Side-chain changes in a minibinder against excinuclease ABC subunit A

The target was a bacterial sequence annotated as excinuclease ABC subunit A, possibly a single domain of it: MILSYADKETERLSRGERVRRFLPFERVALRKLRQLELAASINDLRIPPGNRLEILQGDRFGQHSIRINDRFRICFRWTSAGPQDVEIVDYH

The starting design was an 89-residue minibinder: SKTFRIKVLKAFFGNGDPDSTEYDNFLVTISDDGKSVSAESLTPGVPEENVESLRQFIKIILRRGISLETFSSLQDENGDVDLDKLLLQ

This is the structural model for those sequences.
């Protein structure tokens, strides 16, 4: 279960709303958000390997990400109760 | 046990073209208690690591309560279950 979102557009997408700037990758992003909902541990998110689960550094220390495409990732903090501060981020 | 034909976007696996709209087809067999899963590819040339990734992913979604009835209800006109539709339930 996703505990919180770090931005309203990500939250809107997760509820099934259409979000203009996410439309080109909407199907992939929603699938990955559902994977976050279903994960019981961080290791569930290593599958499939194409998620390219990463531990983030610097300004996002304490966060993980999974890949949407070459430009966008979903960033989040993993806790034993589930992911927090879930956010689709432009990693251009 | 029950066996389903599952179609999965090649892009799901992440070890090829991320923008591919092509599908690979699999047979997935699930035990009646939902705890055992086996998978095999129906599409030639699918890497064994992708078959194993799908097998593990099906175990994850079953553990989280997606039922065998959901698999049956999502079969399309060809008898295929689209993995993405399972997730979007």
């Amino acid at each position: 279960m996703i505990l919180s979102y770090a931005d309203k557009e990500t939250e809107r997408l997760s509820r099934g709303e259409r979000v203009r700037r996410f439309l080109p990758f909407e199907r992939v992003a929603l699938r990955k958000l559902r994977q976050l909902e279903l994960a019981a541990s961080i290791n569930d998110l290593r599958i499939p390997p194409g998620n390219r689960l990463e531990i983030l550094q610097g300004d996002r220390f304490g966060q993980h990400s999974i890949r949407i495409n070459d430009r966008f990732r979903i960033c989040f903090r993993w806790t034993s109760a589930g992911p927090q501060d879930v956010e689709i981020v432009d990693y251009h | 046990s029950k066996t389903f034909r599952i179609k999965v976007l090649k892009a799901f696996f992440g070890n090829g073209d991320p923008d591919s709209t092509e599908y690979d087809n699999f047979l997935v067999t699930i035990s009646d208690d939902g705890k055992s899963v086996s998978a095999e590819s129906l599409t030639p040339g699918v890497p064994e690591e992708n078959v194993e990734s799908l097998r593990q992913f099906i175990k994850i979604i079953l553990r989280r309560g997606i039922s065998l009835e959901t698999f049956s209800s999502l079969q399309d006109e060809n008898g295929d279950v689209d993995l993405d539709k399972l997730l979007l339930q």

The target site combined a helical stretch, bearing the positively charged Arg27, Arg31 and Arg34 alongside Val28, Gln35 and Leu38, with a patch formed by Asp44, Ile47, Pro48, Pro49 and Gly50. All structures and binding effects here were computed rather than measured, and could be mistaken. Each step made mutations in the parent, meaning the best binder up to that point, and was judged against it.

Step 1 made Asp84Gly and Leu87Pro in the binder's third helix. Asp84 had formed salt bridges with target Arg27 and Arg31, and Leu87 had rested against that same Arg31. With these mutations, the modelled complex appeared far less stable than the parent's. Gly84 made a backbone hydrogen bond to target Arg34, but the salt bridges were gone and Pro87 had no lasting contact. Glycine and proline both tend to disrupt helices, so lost charge, packing or helical structure could each have contributed. The parent was kept.

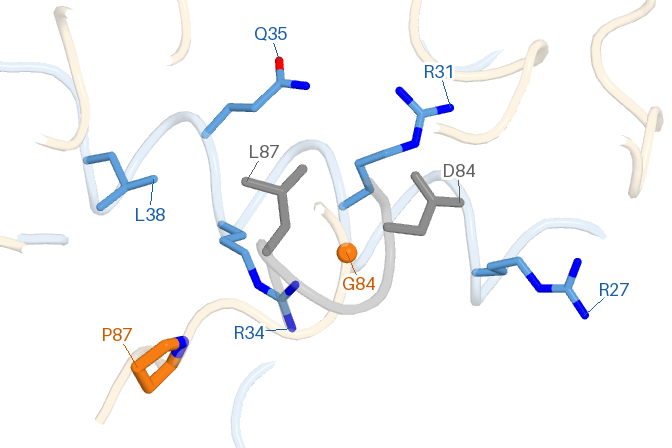
Binder mutations Asp84Gly and Leu87Pro, with old side chains in gray, new ones in orange, and target Arg27, Arg31, Arg34, Gln35 and Leu38 in blue. In every panel, a dashed line is a polar contact in that particular model; some don't hold up in repeat predictions, and the text doesn't count them.

Step 2 made Arg64Lys in the first helix, where the arginine had lain against target Leu38 and hydrogen-bonded to its backbone. I'd call this mutation about neutral for predicted binding, and the parent stayed. Lysine kept the packing without the hydrogen bond, suggesting that a long side chain was enough here. The backbone hydrogen bond between binder Phe13 and target Gly50 also disappeared.

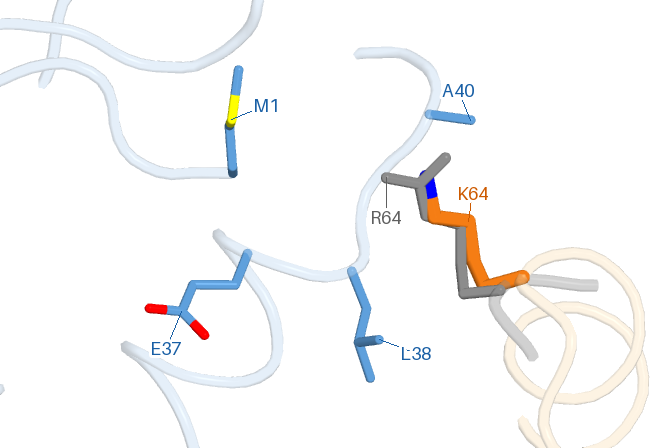
Binder Arg64Lys with target Met1, Glu37, Leu38 and Ala40.

Step 3 paired Phe13Ile, at the loop position bonded to target Gly50, with Asp84Arg, at the helical position bridging target Arg27 and Arg31. This variant was predicted to bind far worse and was dropped. It could not be placed reliably on the target, so its contacts were unknown. Repulsion between the new arginine and the target's arginines was plausible, but could not be separated from the loss of the phenylalanine.

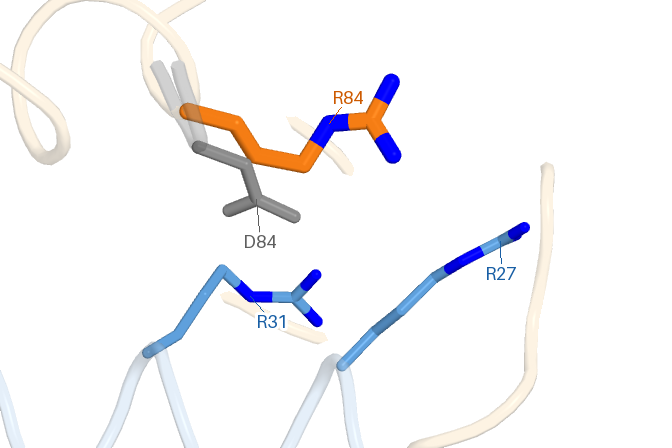
Binder Asp84Arg with target Arg27 and Arg31.

Step 4 made Phe12Ile in the binder loop, whose ring had pressed against target Arg31 and Pro48. Compared with the parent, this binder showed a loss of predicted affinity and was set aside. Isoleucine still touched target Arg31 but no longer Pro48. The shorter, branched side chain probably could not span the gap as the flat ring had.

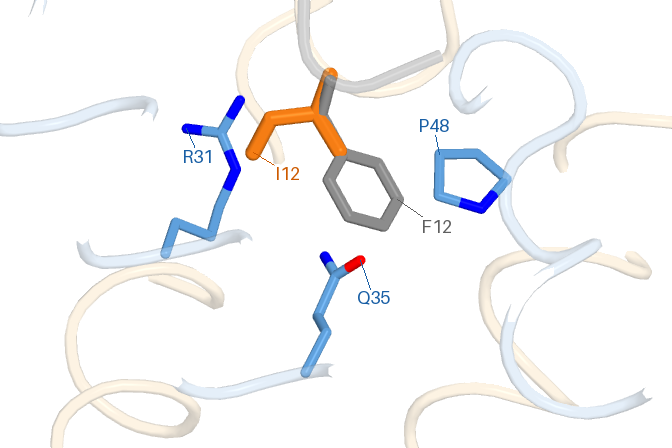
Binder Phe12Ile with target Arg31, Gln35 and Pro48.

Step 5 replaced the same ring between target Arg31 and Pro48 through Phe12Glu. There was reason to expect much weaker binding, so the parent remained. Yet glutamate kept that packing, formed salt bridges with target Arg31 and Lys32, and made a backbone hydrogen bond to target Gly50. These contacts did not explain the outcome. Perhaps stripping water from a charged group cost more than the salt bridges repaid.

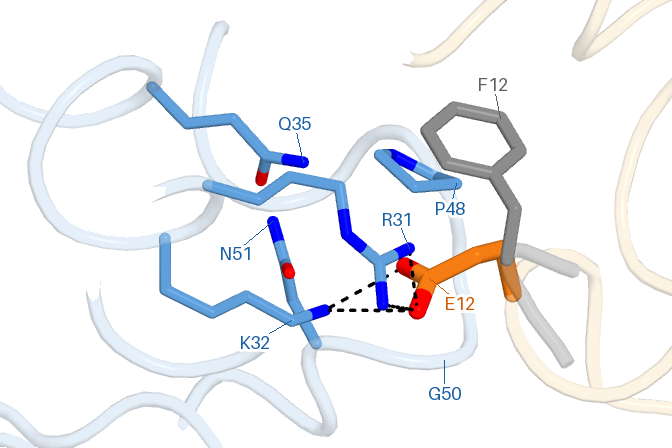
Binder Phe12Glu with target Arg31, Lys32, Pro48 and Gly50.

Step 6 combined Phe57Gln in the first helix with Leu87Met in the third. Phe57 had contacted target Gln35 and Ile47, and Leu87 target Arg31. The computed verdict on this variant was roughly neutral for binding, and it was not adopted. Gln57 hydrogen-bonded to target Gln35, while Met87 reached across target Arg31, Gln35 and Leu38. Either both mutations were tolerated or one offset the other.

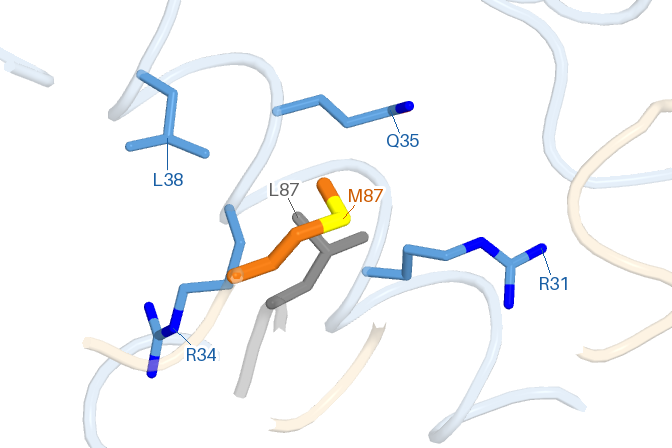
Binder Leu87Met with target Arg31, Arg34, Gln35 and Leu38.

Step 7 made Phe13Arg at the loop residue whose backbone had bonded to target Gly50. Carrying it, the predicted complex looked far less stable, and the parent stood. Arginine only grazed target Gly50, and binder Ile60 lost its contact with target Ile47. The same hydrogen bond had vanished harmlessly in step 2, so a likelier explanation was that the phenylalanine helped hold the loop in shape.

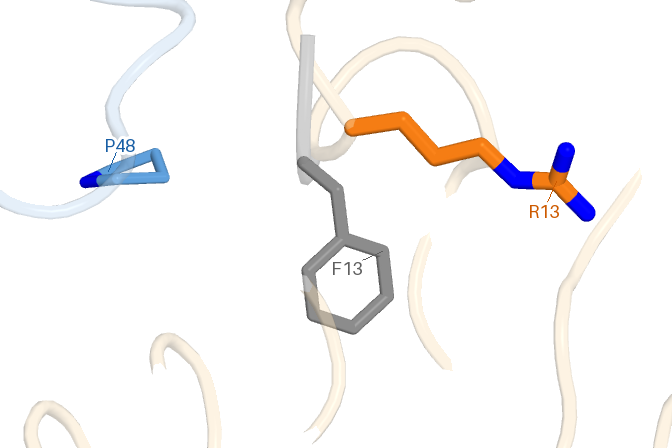
Binder Phe13Arg with target Pro48.

Step 8 joined Phe13Tyr, again at the position bonded to target Gly50, with Ser53Phe in the first helix, where serine had brushed target Ile47 and Pro49. On the prediction, I'd call the pair a heavy loser for binding, and it was discarded. Tyr13 only skimmed target Pro48 and Gly50, while Phe53 settled against target Pro49. The added hydroxyl may have disturbed the loop, or the new ring may have crowded the interface.

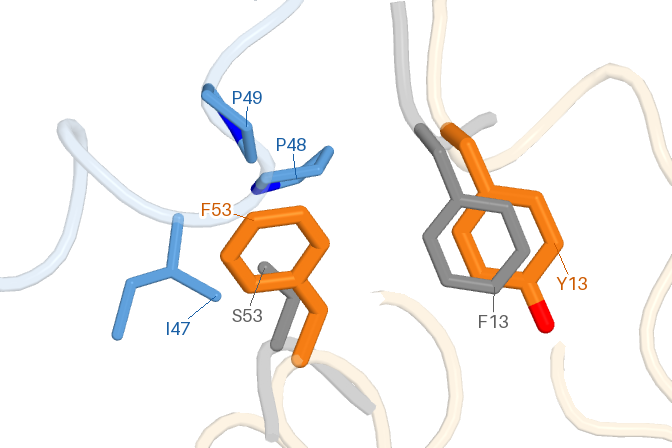
Binder Phe13Tyr and Ser53Phe with target Ile47, Pro48 and Pro49.

Step 9 made Ala11Asp at a loop position that had no consistent contact with the target. This variant was predicted to bind better and became the parent. Aspartate formed a salt bridge and a backbone hydrogen bond with target Arg31. Meanwhile, binder Asp84 lost its bridge to that arginine, and binder Asp82 its bridge to target Arg27. Anchoring the loop to a complementary charge apparently outweighed those losses.

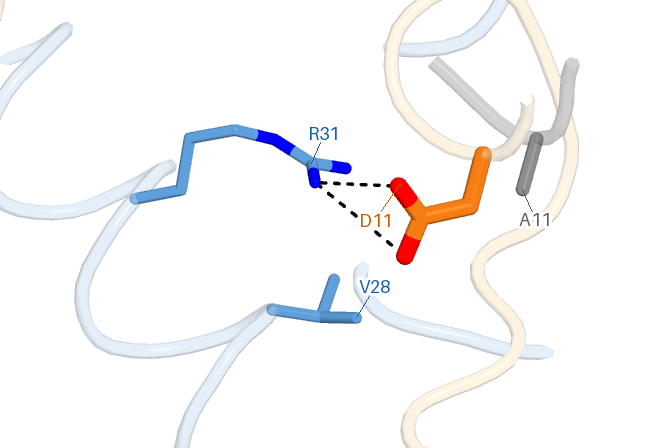
Binder Ala11Asp with target Val28 and Arg31.

Step 10 made Asn15Gly in the loop, where asparagine had lightly touched target Arg67. Relative to the new parent, the binder showed essentially no change in predicted affinity, and the mutation was left behind. Glycine made no persistent contact, suggesting that this peripheral side chain contributed little.

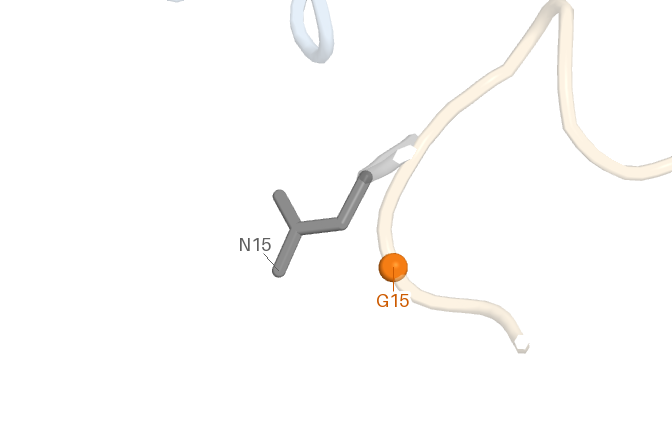
Binder Asn15Gly, with the old binder overlaid on the new pose and no target residue near enough to draw.

Step 11 combined Phe12His in the loop with Ser53Asp in the first helix. In this parent, Phe12 lay against target Arg31 and Pro48, and Ser53 also met that proline. Binding was expected to be much weaker, so neither mutation was kept. His12 retained target Pro48 but lost Arg31, and Asp53 contacted target Pro49. The result fitted a preference for a nonpolar ring at binder position 12, although the new charge at 53 could also have been responsible.

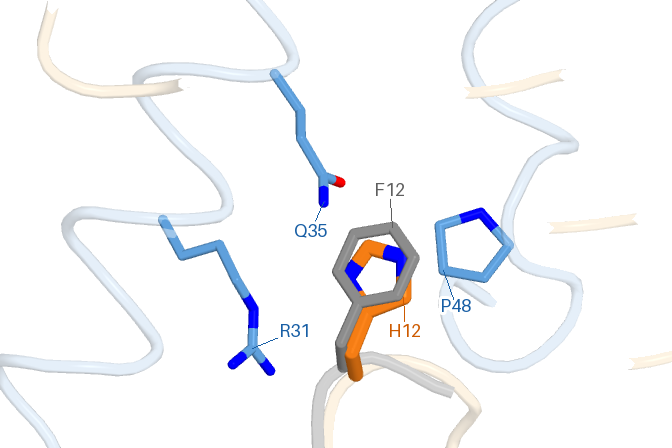
Binder Phe12His with target Arg31, Gln35 and Pro48.

Step 12 made Asp19Asn, at a loop position without a regular target partner, and Phe57Met, where the first helix leaned on target Gln35. The computed verdict was stabilizing for binding, and both mutations joined Ala11Asp in the parent. Asn19 just reached target Arg27, and Met57 kept the contact with target Gln35. Flexible methionine may have fitted more comfortably, but the contacts changed too little to explain the gain or credit either mutation.

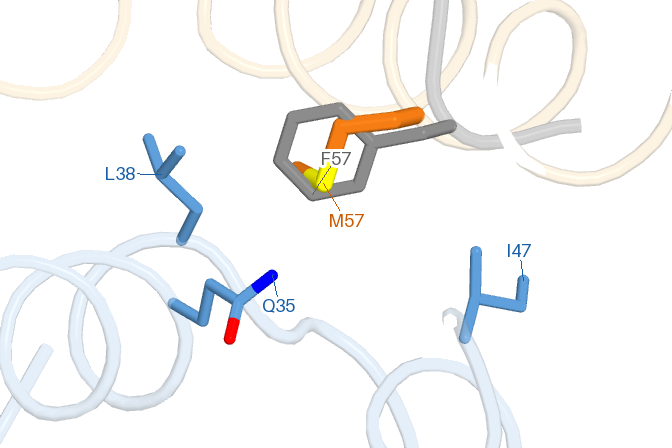
Binder Phe57Met with target Gln35, Leu38 and Ile47.

Step 13 made Glu49Gln and Arg64Lys in the first helix, at residues that had touched target Pro49 and Leu38, respectively. With this pair, the modelled complex appeared about as stable as before, so the parent was unchanged. Gln49 no longer held its contact, while Lys64 stayed against target Leu38. As in step 2, lysine seemed an adequate substitute.

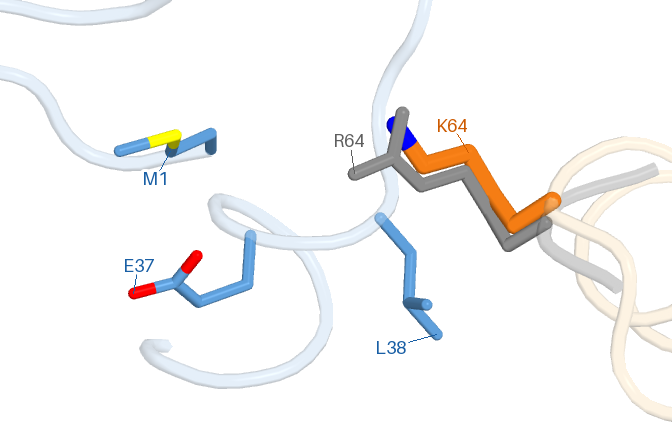
Binder Arg64Lys with target Met1, Glu37 and Leu38.

Step 14 paired Asn15Glu in the loop with Leu88Ala in the third helix. In this parent, Asn15 made a backbone hydrogen bond to target Arg67, and Leu88 grazed target Arg34. I'd call the pair a predicted winner for binding, and both were carried forward. Glu15 had no stable contact, and Ala88 still only grazed target Arg34. Elsewhere, binder Asp11 gained packing against target Val28 and binder Ile60 against target Ile47, while binder Pro18 lost it against target Phe25. The benefit may therefore have come from a small shift in how the binder sat, with neither mutation isolated as the cause.

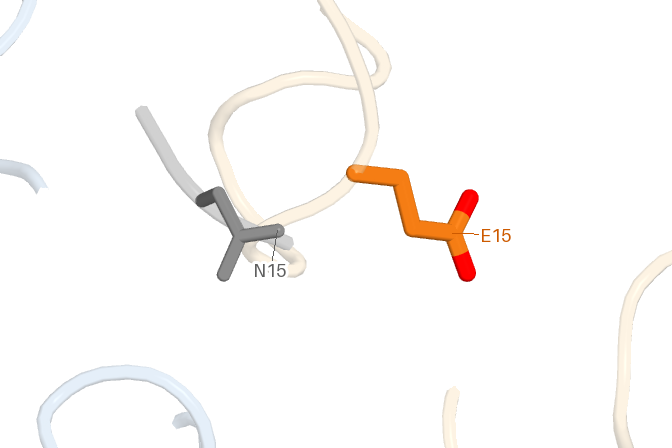
Binder Asn15Glu, with the old binder superimposed on the new pose and no target residue close enough to show.

Step 15 made Pro18Trp in a loop, where proline had made glancing contact with target Pro24, Arg27 and Val28. The variant was predicted to bind about the same and was not retained. Despite its size, tryptophan found no lasting target contact, probably because this position offered it no pocket to fill.

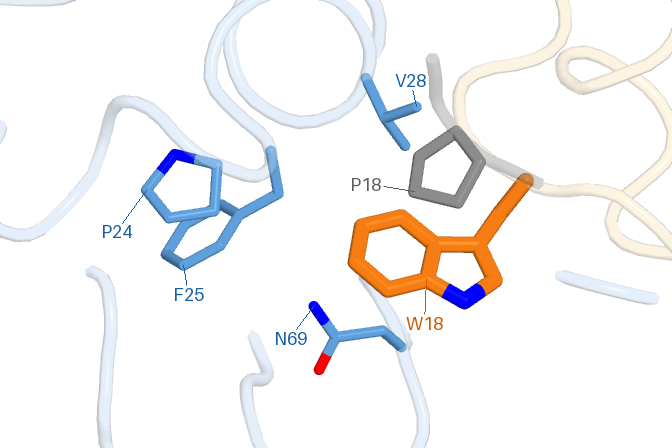
Binder Pro18Trp with target Pro24, Phe25, Val28 and Asn69.

Step 16 made Arg63Asn in the first helix, where arginine had formed a salt bridge with target Asp44. There was reason to expect binding to be neither appreciably stronger nor weaker, and the parent stayed. Asparagine did not engage the target consistently. The bridge may have been worth little, as often happens when water can satisfy the charges nearly as well.

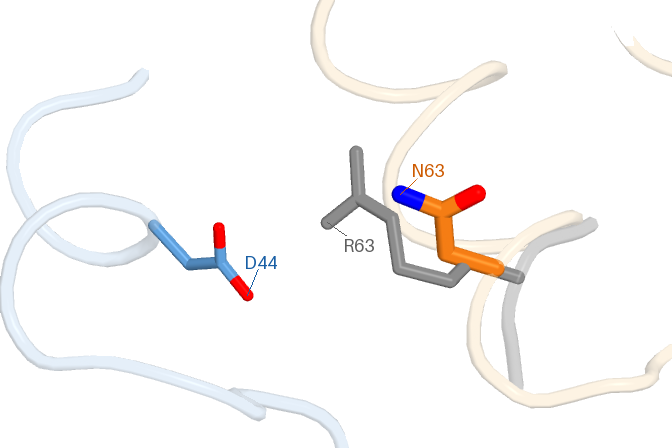
Binder Arg63Asn with target Asp44.

Step 17 made the loop mutations Asp11Met and Ile66Phe. Asp11 had contacted target Val28 and bridged to target Arg31, while Ile66 had brushed target Leu38. The computed verdict was strongly destabilizing for binding, and the pair was rejected. Met11 kept the contact with target Val28 but could not form the salt bridge, and Phe66 lay against target Leu38. Given step 9, the lost charge was a likely cause, though the bulkier residue at 66 may have shared the blame.

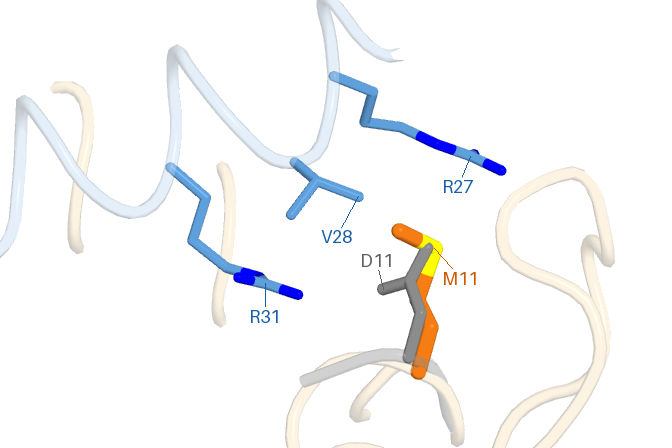
Binder Asp11Met with target Arg27, Val28 and Arg31.

The best design overall came from step 14 and was predicted to bind far better than the start. It carried Ala11Asp, Asn15Glu, Asp19Asn, Phe57Met and Leu88Ala, and its interface was modelled with confidence.

Its sequence was: SKTFRIKVLKDFFGEGDPNSTEYDNFLVTISDDGKSVSAESLTPGVPEENVESLRQMIKIILRRGISLETFSSLQDENGDVDLDKLLAQ

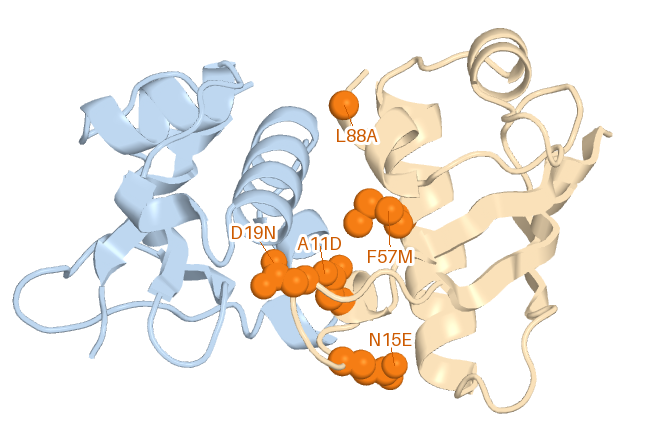
The whole final complex, with the target in pale blue, the binder in pale orange, and side chains that differ from the start as orange spheres.

The predictions favored a binder that surrounded target Arg31 with both negative charge and nonpolar surface. Binder Asp11 and Asp84 supplied the salt bridges, with Ala11Asp the only mutation to improve predicted binding on its own. Binder Phe12 spanned target Arg31 and Pro48, and binder Leu87 covered target Arg31, Gln35 and Leu38. Along the binder's first helix, a small Ser53 met target Pro48, while Gln56 and the nonpolar Met57 and Ile60 gathered around target Ile47. Either arginine or lysine served at binder position 64, against target Leu38.

The predictions disfavored every variant that replaced binder Phe12 or Phe13, even when new contacts appeared. On the less certain evidence of paired mutations, they also argued against removing the acids at binder positions 11 and 84, putting glycine and proline into the third helix, or placing a bulky or acidic side chain at 53. Binder positions 15, 18, 49 and 63 appeared more forgiving of the substitutions tried.